Scientist: The target is a DUF6841 domain-containing protein from an unclassified Pseudonocardia, possibly just one domain of it: MGSSTASTPVGEIERSVLATYATYLADFQRFDPDATAGHFVAPLCRVSKGDPGTFATDTEIRAWLAATWEGMAARRYGGASTTSRTVTVLDPRTVLLRARGTRHDLSGAPLEDFDVLYLLVRTDDRDPWRIAVVTSVDPAGVT

The starting design is a 70-residue minibinder: MKKFKSAQEFAYYLLAESPKGDKEKLLEDLEEFLKSKGLSEEEIEEFKESFKKNSSNIFSFLKSFIKSFQ

Predicted structure:
Amino acid sequence: MGSSTASTPVGEIERSVLATYATYLADFQRFDPDATAGHFVAPLCRVSKGDPGTFATDTEIRAWLAATWEGMAARRYGGASTTSRTVTVLDPRTVLLRARGTRHDLSGAPLEDFDVLYLLVRTDDRDPWRIAVVTSVDPAGVT
Amino acid sequence: MKKFKSAQEFAYYLLAESPKGDKEKLLEDLEEFLKSKGLSEEEIEEFKESFKKNSSNIFSFLKSFIKSFQ
Repeated sequence: MGSSTASTPVGEIERSVLATYATYLADFQRFDPDATAGHFVAPLCRVSKGDPGTFATDTEIRAWLAATWEGMAARRYGGASTTSRTVTVLDPRTVLLRARGTRHDLSGAPLEDFDVLYLLVRTDDRDPWRIAVVTSVDPAGVT
Repeated sequence: MKKFKSAQEFAYYLLAESPKGDKEKLLEDLEEFLKSKGLSEEEIEEFKESFKKNSSNIFSFLKSFIKSFQ
């Protein structure tokens, strides 16, 4: 085996990205701002409906997470079901993950569909993956 | 009293209701939820004290609360 950058099988990269995503979701679902914030790089870019925003620091990311949870609660959010996850490996340190599903309210009624694209990066093949860009997308707008 | 299927649903309820400031009602709701999950009187009092102690930091309470239900 050569250096740590010689080559890495695509399937191994995909499995590690999906494992990272599962941990991120669990931390988020636990309302753990410290653990959840650790899944992002600072600066983080978040795009919503084509409008980019940036969070330069870990403190700003944690504030954004709190606002996100509060916004979900204000909408009577009760949970989500993920229907698909698609991993596109661009190189050993750069991956796109697309997660789609449906959100439901506290009574179990549908609230909305979600379709979120994540750009995940790492600095070394042994480092944990972190999210550098998160964007919601609306594929129904393209016909 | 509302029935909640999971600790996560109840956590989102608490988060939505806590800005309204009716702490006594939320403590009653918390107690009813915990009883519905079969917790002992001692466990229920520990959660109620934790809720009171973390009233200015609801996420500290919610994190500990969810972890207890895994």

How does it sit?

Colleague: Every structure and outcome here is computed, and none is measured. The binder uses its first and fourth helices. From the first, Ala11 and Tyr12 meet the target's loop residue Phe31, while Tyr12, Leu15 and Ala16 lie along the target helix bearing Trp69 and Ala73. From the fourth, Phe59, Leu62 and Ile66 also gather around Phe31, and Lys63 forms a salt bridge with the target's Asp32.

Scientist: Take Y12N. The binder's Tyr12 lies against the target's Phe31, Met72, Ala73 and Tyr77. What happens?

Colleague: The mutant is predicted to bind far worse, with no reliable placement on the target. A small, polar asparagine probably cannot cover the hydrophobic surface that the ring spans. The starting design remains our working design.

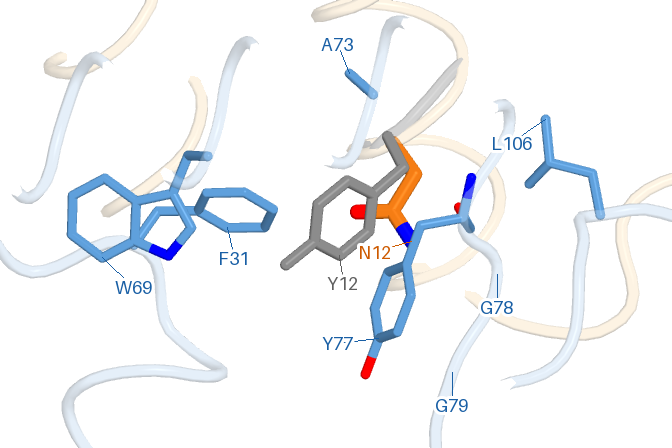
Y12N near the target's Phe31, Ala73 and Tyr77, with the old side chain gray, the new one orange and target residues blue. In every panel, a dashed line is a polar contact in that particular model; a bond that most other predictions lack is treated as absent in the text.

Scientist: What about A16V, where the first helix rests an alanine on the target's Ala73?

Colleague: Predicted affinity is much lower, and the pose becomes uncertain. The helices likely pass too closely here for valine's extra methyl groups. Ala16 stays.

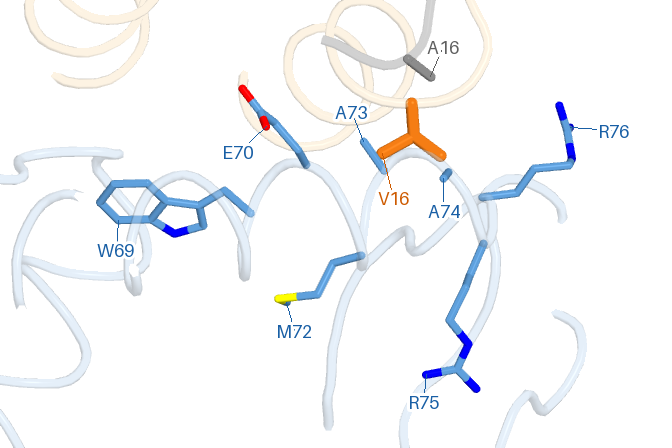
A16V beside the target's Met72, Ala73 and Arg76.

Scientist: The binder's Leu15 touches the target's Trp69, Glu70 and Ala73. How does L15K fare?

Colleague: It scores far below the working design and has no dependable pose. Lysine might seem a partner for Glu70, but a charge probably suits the surface around Trp69 much less than leucine's nonpolar branch does.

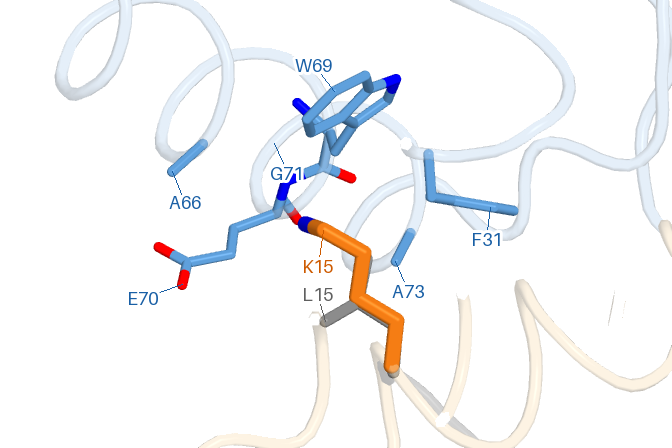
L15K near the target's Trp69, Glu70 and Ala73.

Scientist: Now Q8N with L39K. Gln8, on the first helix, leans on the target's Gln29, and Leu39, in a binder loop, has no lasting contact with the target.

Colleague: The pair is predicted to bind better and enters the working design. Asn8 hydrogen bonds to the backbone of Gln29, while Lys39 stays clear of the interface. The shorter amide may be well placed for that bond, and lysine may suit an exposed loop, but neither can be credited alone.

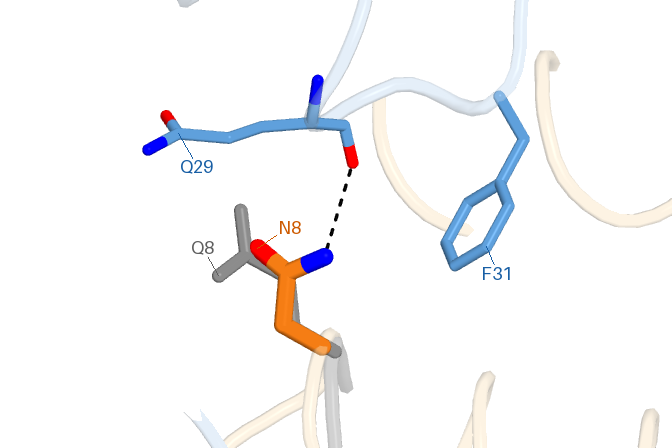
Q8N beside the target's Gln29 and Phe31.

Scientist: And E9Q? In this design, the first helix's Glu9 only grazes the target's Gly78 and Leu106.

Colleague: Predicted affinity is higher, so Gln9 is carried forward. It settles against Gly78, in a target strand, and hydrogen bonds to its backbone. Glutamine has glutamate's reach, but is neutral and can donate a hydrogen bond, which plausibly suits exposed backbone.

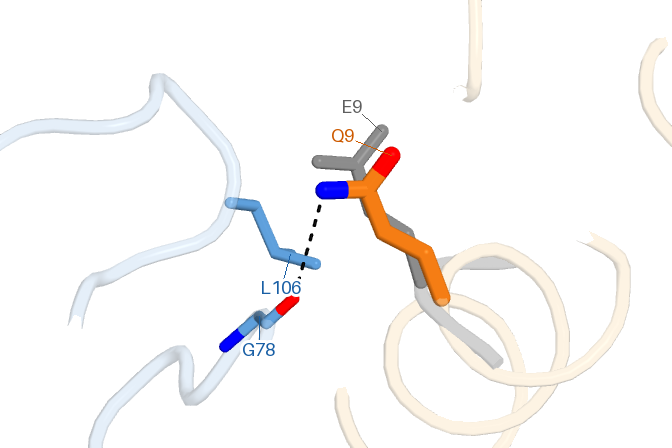
E9Q beside the target's Gly78 and Leu106.

Scientist: Consider E17D with I66L. The binder's Glu17, on the first helix, makes a salt bridge with the target's Arg76. Its Ile66, on the fourth, contacts Arg30 and Phe31.

Colleague: Together they are predicted to destabilize the complex severely, leaving no trustworthy pose, and both are dropped. Aspartate may fall short of Arg76, or leucine's different branching may fit poorly. This mutant cannot separate those possibilities.

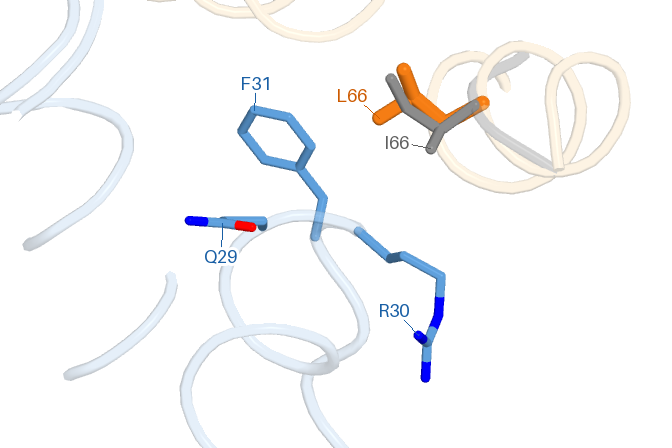
I66L near the target's Arg30 and Phe31.

Scientist: Ala11, in the first helix, sits against the target's Phe31. What does A11L do?

Colleague: It is predicted to bind much worse, and its position on the target is unresolved. More hydrophobic bulk helps only where there is room, and Phe31 probably leaves little.

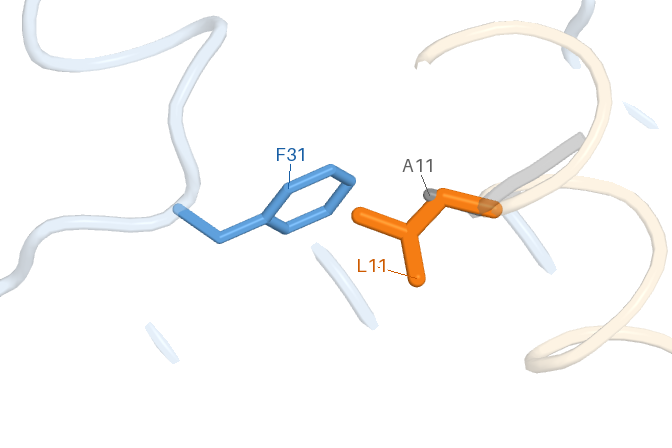
A11L beside the target's Phe31.

Scientist: And A11T, a smaller change at that same contact with Phe31?

Colleague: That also scores far below the working design, without a convincing pose. Threonine adds a hydroxyl and is less comfortable in a helix, but since leucine fares badly too, crowding is the simplest shared explanation. Ala11 remains.

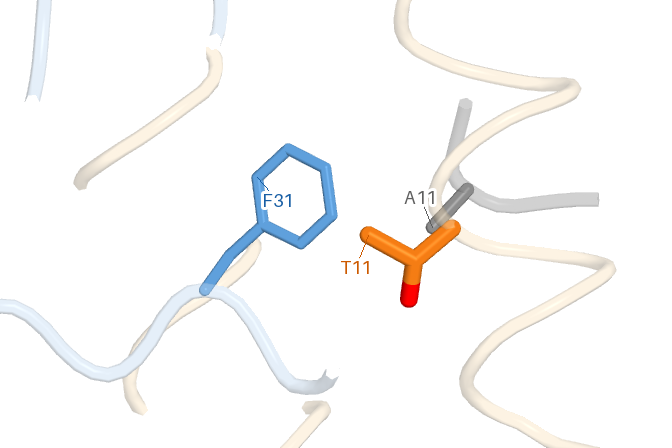
A11T beside the target's Phe31.

Scientist: The first helix's Tyr13 lies on Leu106, in a target loop. What comes of Y13A?

Colleague: Predicted affinity is essentially unchanged. Alanine only brushes Leu106, so the ring's contact seems to contribute little, in contrast to that of neighboring Tyr12. The working design keeps Tyr13.

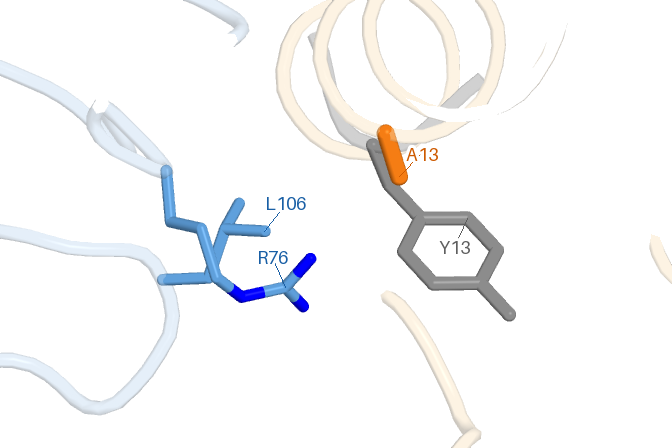
Y13A near the target's Arg76 and Leu106.

Scientist: What about L15Y, replacing the leucine that meets the target's Trp69, Glu70 and Ala73?

Colleague: The mutant is predicted to bind far worse, and no clear binding pose emerges. An aromatic ring beside tryptophan can be favorable, but tyrosine is probably too long and rigid for the space that leucine fills.

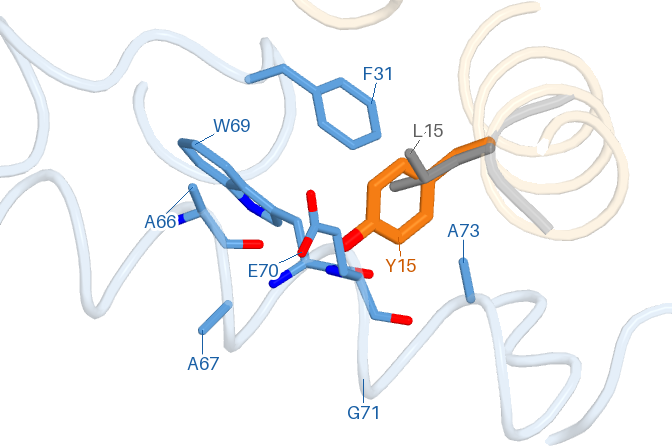
L15Y near the target's Trp69, Glu70 and Ala73.

Scientist: K37Q is on the binder's second helix, where Lys37 makes no persistent contact with the target.

Colleague: It scores above the working design and is adopted. Gln37 makes no persistent contact either, so the interface contacts don't explain the gain.

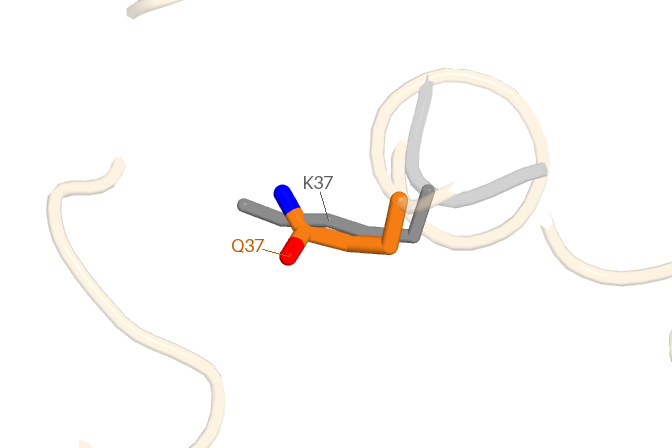
K37Q, with no target residue close enough to be drawn.

Scientist: With Gln37 in place, how does L15Y fare? Leu15 still touches the target's Trp69, Glu70 and Ala73.

Colleague: Predicted affinity again falls sharply, and the pose is again unreliable. A substitution away from the interface apparently does nothing to make room for the ring. Leu15 stays.

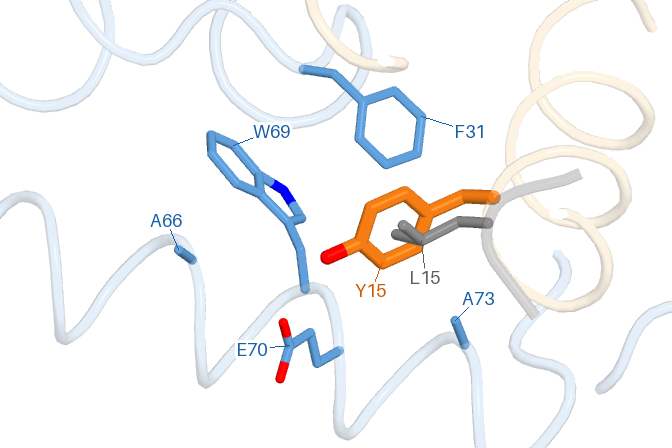
L15Y beside the target's Phe31, Trp69, Glu70 and Ala73.

Scientist: Then A16Y, at the alanine facing the target's Ala73?

Colleague: It is predicted to destabilize the complex greatly, with no credible placement. As with valine, the added bulk likely keeps the binder's helix from lying against the target's.

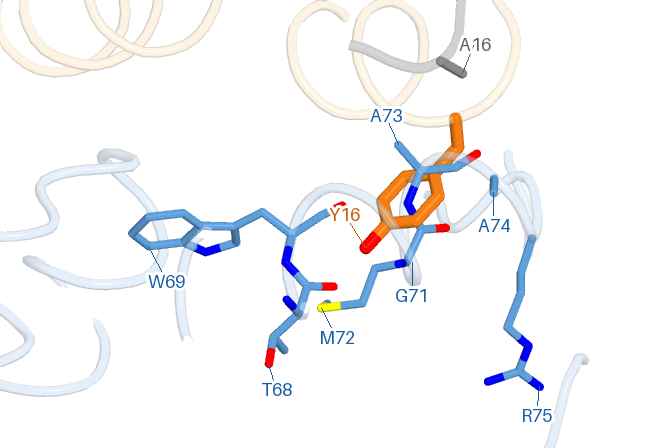
A16Y near the target's Trp69, Met72 and Ala73.

Scientist: Take N8S with L62K. The binder's Asn8 bonds to the backbone of the target's Gln29, and Leu62, on the fourth helix, rests against Phe31.

Colleague: This mutant is predicted to bind worse, and is set aside. The pose shifts. Ser8 now touches Phe31 and hydrogen bonds to its backbone, while Lys62 has no stable target contact. The binder's Phe4 reaches Leu106 and its Lys5 reaches Gln29 and Arg30, but Gln9 loses Leu106 and Gly78, including the backbone bond. The new contacts apparently fail to repay the losses, though either substitution could be responsible.

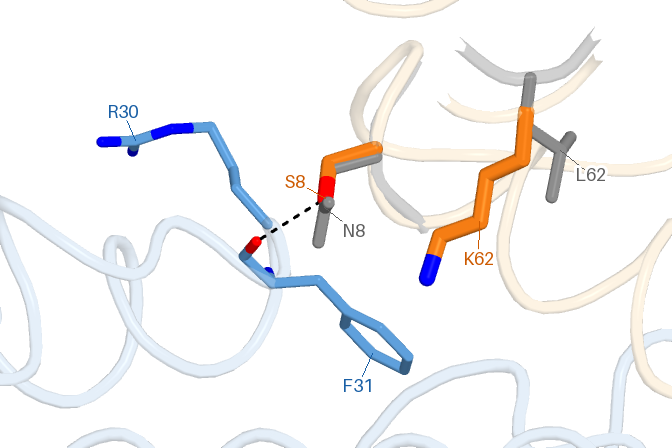
N8S and L62K near the target's Arg30 and Phe31.

Scientist: What does Y13E do to the position where tyrosine covers the target's Leu106?

Colleague: Its predicted affinity is lower, so Tyr13 stays. Glu13 does form a salt bridge with the target's Arg76, and the binder's Gln70 gains a hydrogen bond to Arg30, but its Phe59 loses contact with the target's Glu70. Since alanine is tolerated, the missing ring is an unlikely cause. The new charge may compete with Glu17 for Arg76 or tug the helix out of place.

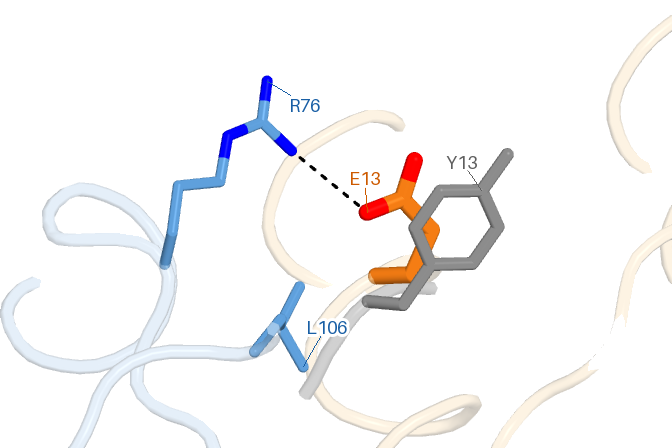
Y13E near the target's Arg76 and Leu106.

Scientist: E17R reverses the charge of the glutamate paired with the target's Arg76. What is the result?

Colleague: It scores far below the working design. Arg17 finds no lasting partner, and the binder's Phe59 again loses the target's Glu70. An attraction has probably become a repulsion. This supports a role for Glu17, though it doesn't settle the earlier E17D and I66L pair.

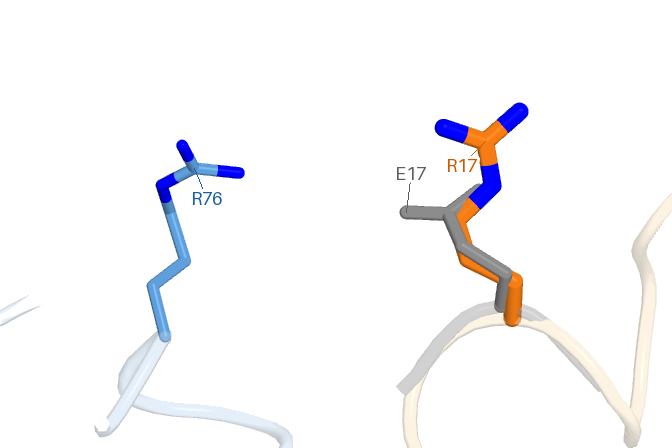
E17R near the target's Arg76.

Scientist: How about L15I, an isomer of the leucine lying on the target's Trp69, Glu70 and Ala73?

Colleague: It is predicted to bind worse, though less drastically than lysine or tyrosine. Ile15 keeps those contacts and adds Phe31, so touching more residues need not mean fitting better. Branching next to the backbone may suit the helix or the site less well. We keep leucine.

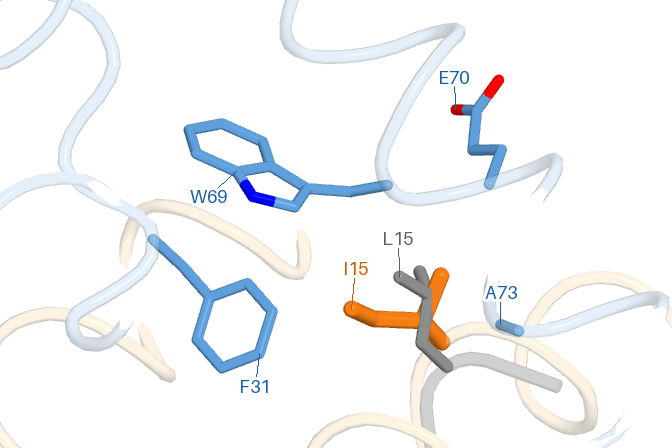
L15I beside the target's Phe31, Trp69, Glu70 and Ala73.

Scientist: And A16G, removing the methyl group that rests on the target's Ala73?

Colleague: That is predicted to stabilize the complex, and Gly16 joins the working design. It makes only faint contact with Ala73. Glycine usually costs a helix some stability, but alongside valine and tyrosine, this result suggests a gap so tight that even alanine is a little large.

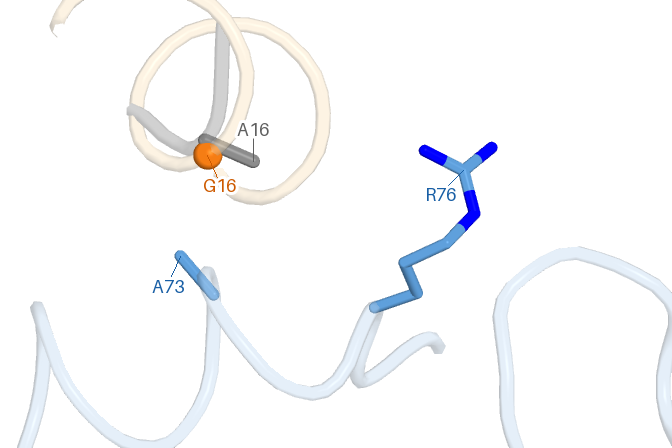
A16G near the target's Ala73 and Arg76.

Scientist: Which design is best overall?

Colleague: The one carrying Q8N, E9Q, A16G, K37Q and L39K. It is predicted to bind far better than the start, with a confidently modelled interface.

Its sequence is: MKKFKSANQFAYYLLGESPKGDKEKLLEDLEEFLKSQGKSEEEIEEFKESFKKNSSNIFSFLKSFIKSFQ

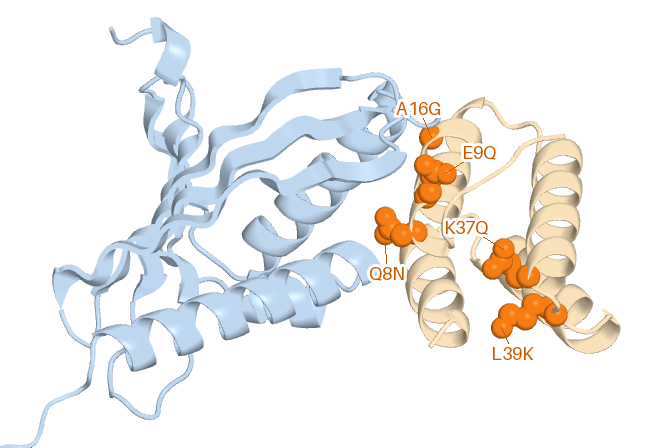
The final complex, with the target pale blue, the binder pale orange and the side chains that differ from the start as orange spheres.

Scientist: So what does this target want from a binder?

Colleague: The predictions favor a closely fitted hydrophobic center over the target's Phe31, Trp69 and Ala73. On the binder, that means a large ring like Tyr12, leucine at 15, a small alanine at 11 and glycine at 16. Phe59, Leu62 and Ile66 add packing from the fourth helix, and Lys63 pairs with the target's Asp32, although no single substitution isolates their contributions.

Around that center, they favor a neutral glutamine at 9 for the backbone of the target's Gly78, and glutamate at 17 for Arg76. Asn8 bonds to the backbone of Gln29, but its predicted benefit is inseparable from that of Lys39. Position 13 accepts tyrosine or alanine. What they disfavor is added bulk at 11 or 16, a small polar residue at 12, a charge or altered shape at 15, an acid at 13, and a positive charge at 17 facing the target's Arg76.